# Side-chain mutations in a minibinder against a bacterial COQ10 START domain protein

The site on this target, a bacterial coenzyme Q-binding protein COQ10 START domain-containing protein, is largely nonpolar. Aliphatic, aromatic and proline residues from helices, strands and loops form a surface with few charged groups. A binder has to match this uneven surface while keeping its own fold, and the candidate here is a 68-residue minibinder with three helices. All structures and binding outcomes are computed, and none has been tested by experiment.

Target sequence: MERFEVAENVPLPVDVVWSAHEDVRLLERVSPPFPSVRIKESNIVCGPNSQFTVRVELGGWGVDWQVKITHWDPPICFIDEQVSGPFKFWEHTHHFMPITSESTRIVDSIKYELNPLLDGTVIRLGLEAMFKVRMQNLKQALLSR

Starting binder: KKKKEEEEAKYYIKTFKKAIKKNYSDDVLILIAIFLIALAENYPDYRKEFEELYKALLSELKRRRRRR

Predicted structure:
């Protein structure tokens, strides 16, 4: 079982940060611009037990990563887990910690387990890099509202 | 600080260059493609090197499609 965290502070109230995360399209906005990352479902509202499919496409090839929201504690925490995808186990915990009434600490905590055929070093390094980019883009997306 | 970042980027380039040569499934190579672009953003002085690896990976995926 592998785990890591990425965290940033934003000068926004926790309710504003939470509301932005209720839109699953936020994932598309914070992902790197290529390869394409899209939510396949057109009309999804985040909530307890919501399921959605993240589609990653490269030159006509695609991978579907289906996730389900398994914990929903607004405005401080929600968790999504892999239903189907490239990992043996995947859990992404989103924590939103009020620092003041006008500022929030965002923590993305990832736990995962690989299928035996995957190279753990490459996957770990890649995931850490990807979530660092996502957090930076998230902060930019939140501040540009 | 710059020397540490250079050492990290060179390690990642070497590590991912080996990874794209392995006989992974298409799904794993697509996942690695995301990682390469994230690395290019994290290490902008080495963007060209990571993007070259991304292009090599895309070429391999195209080659696999043509053989099918």
């Amino acid at each position: 079982m592998e785990r890591f965290e990425v965290a940033e502070n934003v000068p926004l109230p926790v309710d504003v940060v939470w509301s932005a995360h209720e839109d699953v399209r936020l994932l598309e906005r914070v992902s790197p611009p290529f390869p394409s990352v899209r939510i396949k479902e057109s009309n999804i509202v985040c909530g307890p037990n919501s399921q959605f499919t993240v589609r990653v496409e490269l030159g006509g090839w695609g991978v579907d990563w289906q996730v389900k929201i398994t914990h929903w504690d607004p405005p401080i925490c929600f968790i999504d887990e892999q239903v189907s995808g490239p990992f043996k186990f995947w859990e992404h915990t989103h924590h939103f910690m009020p620092i003041t009434s006008e500022s929030t600490r965002i923590v993305d905590s990832i736990k995962y387990e690989l299928n035996p055929l995957l190279d753990g070093t490459v996957i770990r390094l890649g995931l850490e890099a990807m979530f660092k980019v996502r957090m930076q883009n998230l902060k930019q997306a939140l501040l540009s509202r | 600080k710059k020397k540490k970042e250079e050492e990290e980027a060179k390690y990642y380039i070497k590590t991912f260059k080996k990874a794209i040569k392995k006989n992974y499934s298409d799904d794993v190579l697509i996942l690695i493609a995301i990682f390469l672009i994230a690395l290019a953003e994290n290490y902008p002085d080495y963007r060209k090197e990571f993007e070259e690896l991304y292009k090599a990976l895309l070429s391999e995926l195209k080659r696999r499609r043509r053989r099918r």

Each variant is made from the template, meaning the best design so far. Mutations are always in the binder.

## 1. Y12F

Binder Y12, in helix 1, rests against target L125. Relative to the template, Y12F makes the predicted interaction far weaker. The variant cannot be placed reliably on the target. Only a hydroxyl is removed, and the contact with L125 does not explain so large an effect.

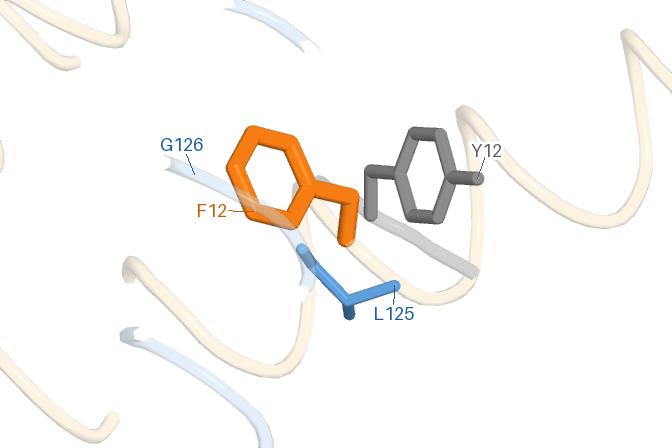
Y12F laid onto the template's pose, with the old side chain in gray, the new one in orange, and target L125 and G126 in blue. These views use one predicted model apiece and draw its polar contacts as dashes; some don't hold up in repeat predictions, and the text doesn't count them.

## 2. F35M

Binder F35, in helix 2, lies against target I123, G126, L127 and M130. The computed result for F35M is weaker binding. Methionine reaches the same residues, but probably fills the space less well than a rigid ring. Elsewhere, binder Y11 and T15 replace A19 against target V122, and binder K22 loses its salt bridge to target D119.

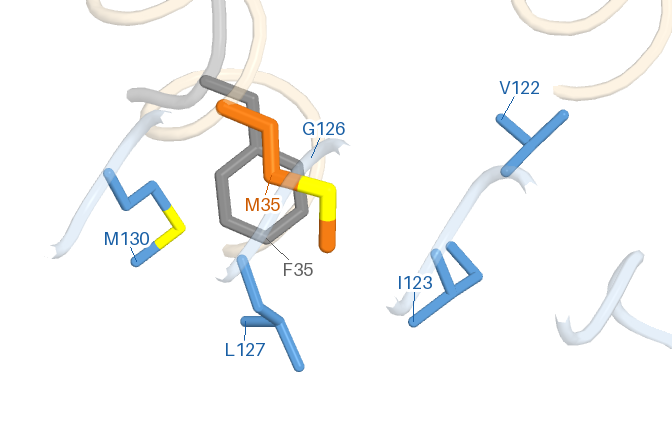
F35M with target V122, I123, G126, L127 and M130.

## 3. L31Q

Binder L31, in helix 2, contacts target P86. Grafting L31Q onto the template is predicted to loosen its grip greatly. No dependable binding geometry emerges. A polar amide may be costly to bury beside this nonpolar target loop.

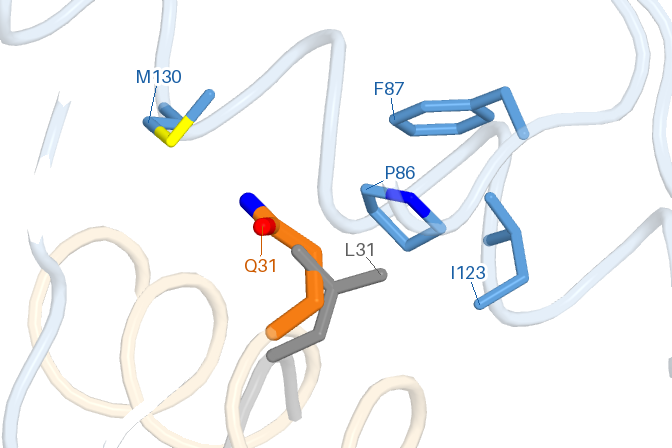
L31Q with target P86, F87, I123 and M130.

## 4. Y24T

Binder Y24, in the loop after helix 1, grazes target L117 and D119. When Y24T enters the binder, predicted affinity falls sharply. The placement of the binder becomes uncertain. Such light contacts do not account for the loss, although the ring may help to organize the binder's loop.

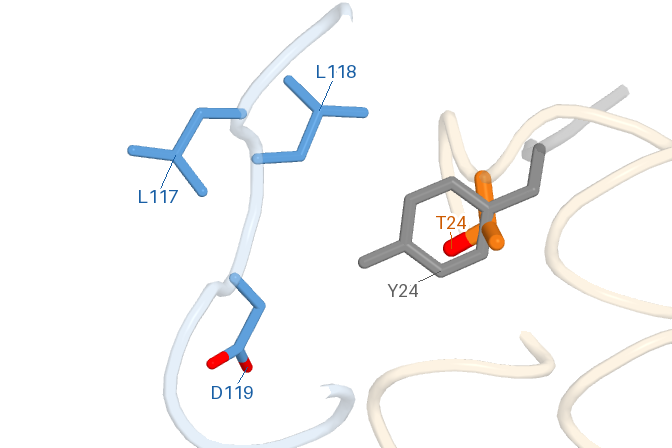
Y24T with target L117, L118 and D119.

## 5. A33L

Binder A33, in helix 2, is just within reach of target P35 and L58. Compared with the template, A33L gives a much weaker modelled interaction. The complex has no well-defined arrangement, possibly because leucine crowds a space that accommodates only a methyl group.

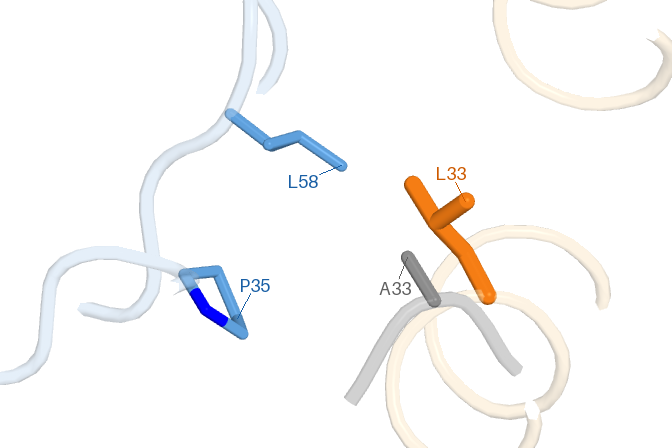
A33L with target P35 and L58.

## 6. Y24E

Y24E places a carboxylate where the binder's loop tyrosine brushes target L117 and D119. Computed binding is far weaker. No reliable complex results. Repulsion from D119 could contribute, but neutral threonine also fares badly, which points to loss of the tyrosine as the shared cause.

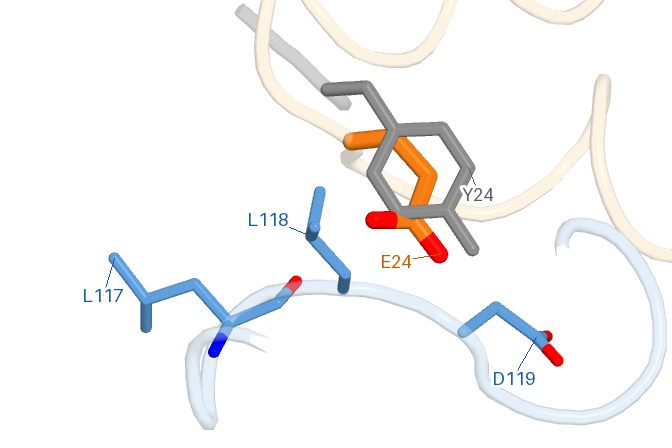
Y24E with target L117, L118 and D119.

## 7. K22E

Binder K22, in the same loop, forms a salt bridge with target D119. Adding K22E to the template severely loosens its predicted grip. The variant has no trustworthy position on the target. The charge reversal probably turns an attraction into a repulsion between carboxylates.

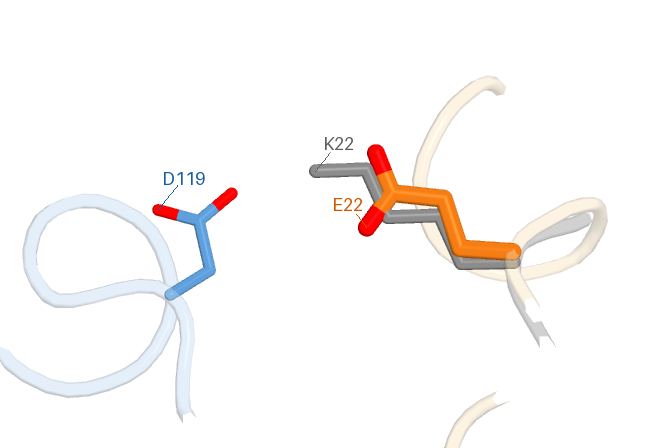
K22E laid onto the template's pose, with target D119.

## 8. T15V

Binder T15, in helix 1, makes marginal contact with target V122 and L125. With T15V in the binder, predicted affinity rises, and this variant becomes the template. Valine touches the same residues just as lightly, so the contacts do not explain the gain. Exchanging a hydroxyl for a methyl may suit these nonpolar neighbors, at least in this template.

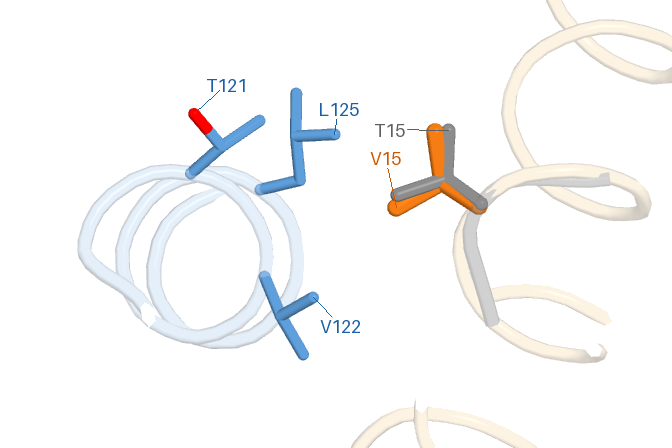
T15V with target T121, V122 and L125.

## 9. N23P

Binder N23 is a loop residue with no persistent target contact. Relative to the template, N23P makes the predicted interaction neither stronger nor weaker, and it is not retained. Proline also stays clear of the target, which may explain the tolerance. Binder Y24 gains contact with target L118, while binder N42 loses its packing against target K132.

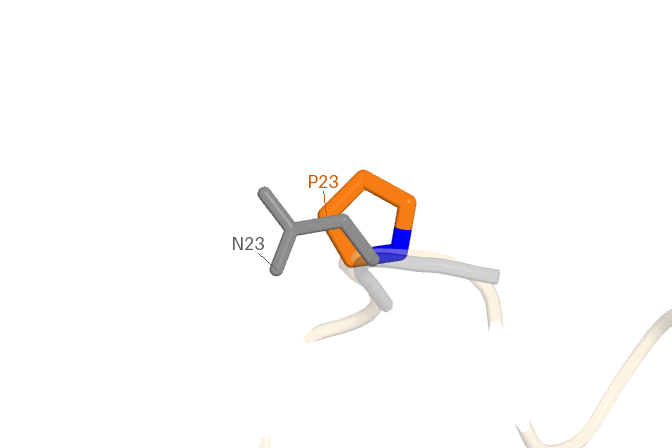
N23P, with no target residue close enough to draw.

## 10. I34Y

Binder I34, in helix 2, sits among target P35, V56 and M130. The calculation for I34Y gives weaker binding. Tyrosine forms a hydrogen bond with target S31 and reaches target P32 and V37, keeping P35 and M130. However, both it and binder I30 lose target V56, suggesting that the bulky ring disturbs the seating of the helix.

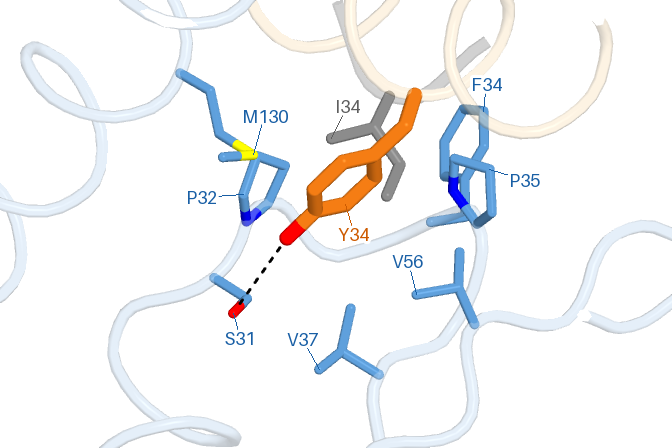
I34Y with target S31, P32, P35, V37, V56 and M130.

## 11. I32S

Binder I32, in helix 2, leans on target V122. Grafted onto the template, I32S is expected to loosen its grip drastically. The binding mode is left unresolved. Small, polar serine probably removes nonpolar packing, either against the target or within the binder.

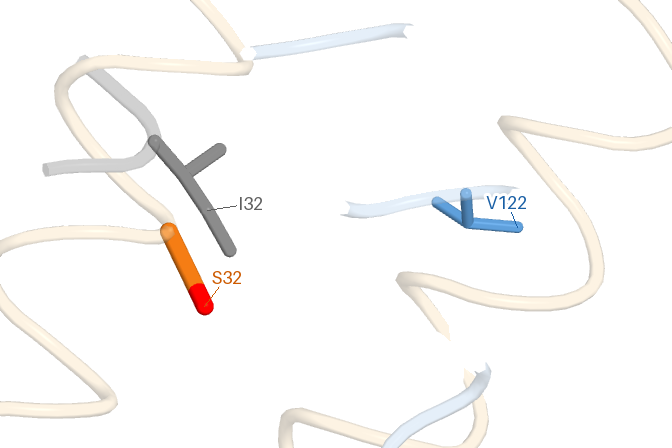
I32S with target V122.

## 12. I34Q

I34Q replaces the binder isoleucine that meets target P35, V56 and M130. When this mutation is introduced, predicted affinity rises, and it joins T15V in the template. Glutamine keeps all of these partners. Binder Y24, L31 and E41 gain contacts with target L118, F87 and P32, respectively, although binder K22 loses its salt bridge to target D119. A flexible side chain, slimmer than tyrosine, may let the helix settle more favorably.

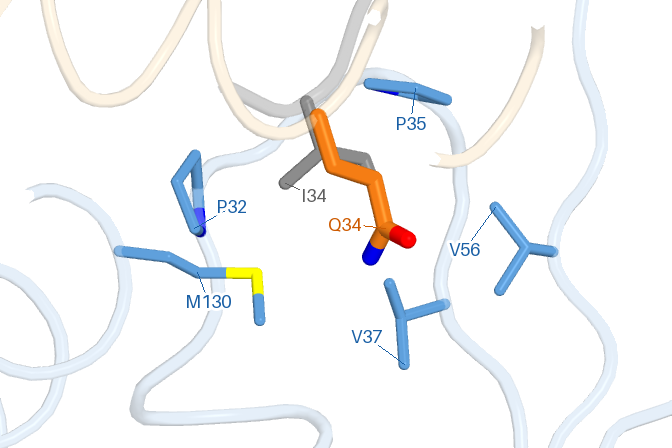
I34Q with target P32, P35, V37, V56 and M130.

## 13. I37V

Binder I37, in helix 2, covers target loop residues P32 and F34. Against the template, I37V leaves the modelled interaction about as strong, and it is not adopted. Valine keeps both contacts, so the extra carbon of isoleucine appears dispensable, even though binder E41 loses target P32.

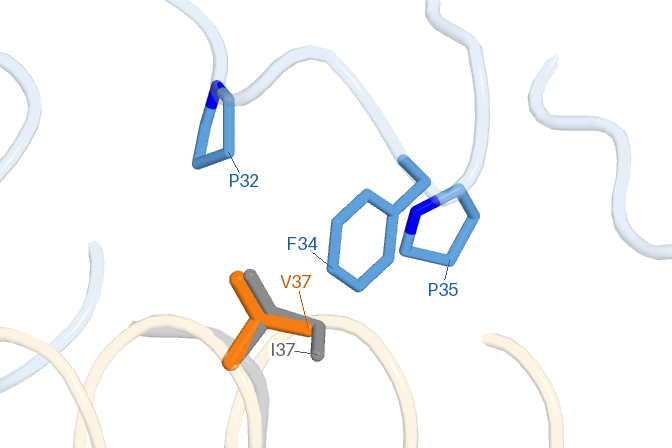
I37V with target P32, F34 and P35.

## 14. I32K

In the current template, binder I32 only skims target V122. Computed binding for I32K is much weaker. Lysine does lie against V122, while binder Y11 gains target L125 and binder I37 loses target P32. These modest shifts hardly explain the drop. Taken with I32S, the result suggests that the position needs a nonpolar side chain, perhaps to support the binder's own core.

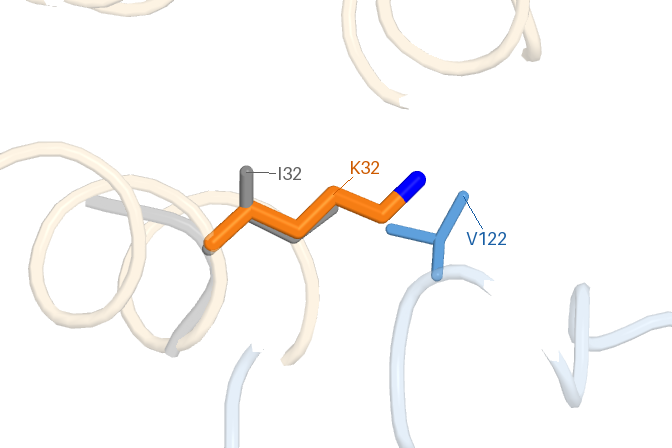
I32K with target V122.

## 15. D26P

Binder D26, near the start of helix 2, forms a hydrogen bond with target W61. Grafting D26P onto the template improves its predicted grip, and the mutation is carried forward. Proline trades the hydrogen bond for packing against the tryptophan. In helix 3, binder L61 gains a backbone hydrogen bond to target W61, binder R64 meets the same residue, and binder K62 reaches target G59. Proline often suits the first turn of a helix, and it may steady this one while offering W61 a nonpolar surface.

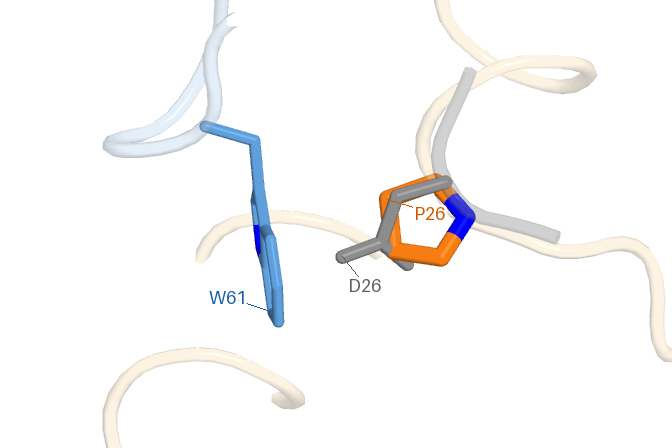
D26P with target W61.

## 16. R65K

Binder R65, in helix 3, lies along target W61 and forms a hydrogen bond with the backbone of target G60. When R65K is introduced, predicted affinity holds, and the template keeps arginine. Lysine preserves both interactions and also rests on G60, while binder Y24 loses target L118. Either long, cationic side chain seems adequate.

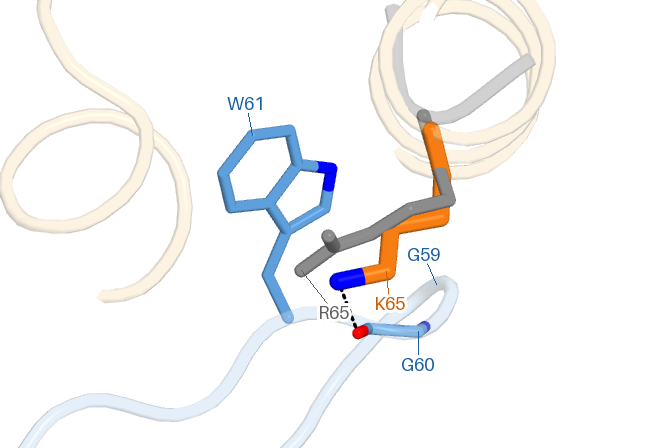
R65K with target G59, G60 and W61.

## 17. N42L

Binder N42, in helix 2, forms a hydrogen bond with the backbone of target A129. Relative to the template, N42L leaves the predicted interaction essentially unchanged, and it is not kept. Leucine contacts target A129, K132 and V133, and binder A38 also reaches V133. The added packing plausibly offsets the lost hydrogen bond.

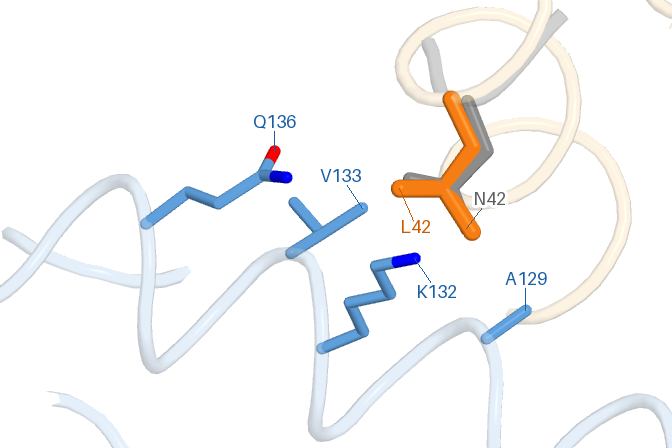
N42L with target A129, K132, V133 and Q136.

## 18. E41N

Binder E41, in helix 2, rests on target V133. Computed binding for E41N is about the same, so glutamate stays. The shorter asparagine only brushes target P32 and V133, which suggests that close packing here contributes little.

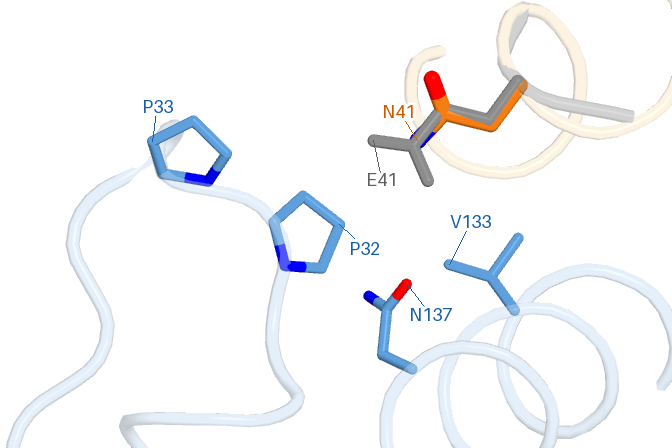
E41N with target P32, P33, V133 and N137.

## 19. V15T

Binder V15 now sits against target V122, and V15T restores the starting residue. Placing V15T in the template leaves its predicted grip about unchanged, and valine is retained. Threonine makes only glancing contact with target V122 and L125, and binder Q34 loses target M130. The earlier advantage of valine thus appears to depend on the rest of the sequence.

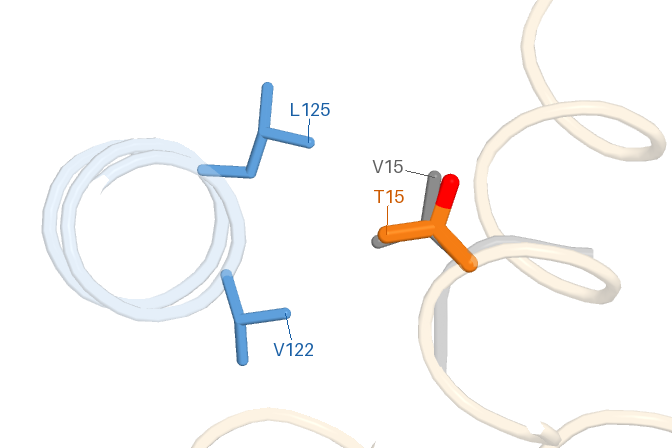
V15T with target V122 and L125.

## The best design and what the target favors

The best design carries T15V, D26P and I34Q. It is predicted to bind far better than the starting design, and its interface is modelled with confidence.

Final binder: KKKKEEEEAKYYIKVFKKAIKKNYSPDVLILIAQFLIALAENYPDYRKEFEELYKALLSELKRRRRRR

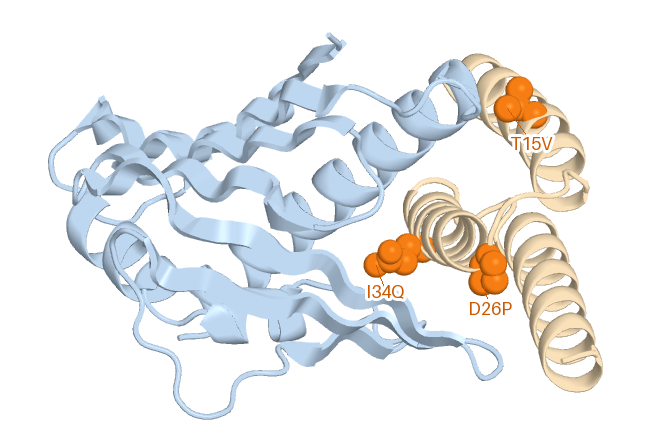
The whole final complex, with the target in pale blue, the binder in pale orange, and the side chains changed by T15V, D26P and I34Q as orange spheres.

The predictions favor a mostly nonpolar helix 2 at the center of the interface. Binder F35 is preferred over methionine against target I123, G126, L127 and M130, and binder L31 over glutamine beside target P86 and F87. Binder position 32 favors nonpolar isoleucine, and position 33 small alanine. At binder position 34, flexible glutamine does best against target P35, V56 and M130, despite their nonpolar character. Binder I30, A38 and L39 extend this face but are untested.

On one flank, target W61 is best served by proline at binder position 26, together with helix 3 contacts that include arginine or lysine at position 65. On the other, helix 1 and the following loop cover target L118, V122 and L125, and the predictions favor keeping binder Y12 and Y24. Valine at binder position 15 helps in one background and is optional in another, while positions 23, 37, 41 and 42 tolerate the substitutions tried.

The changes to avoid in the binder, according to the predictions, are polar or charged residues at 31 and 32, added bulk at 33, a large ring at 34, loss of the ring at 35, replacement of the tyrosines at 12 and 24, and a negative charge at 22 near target D119.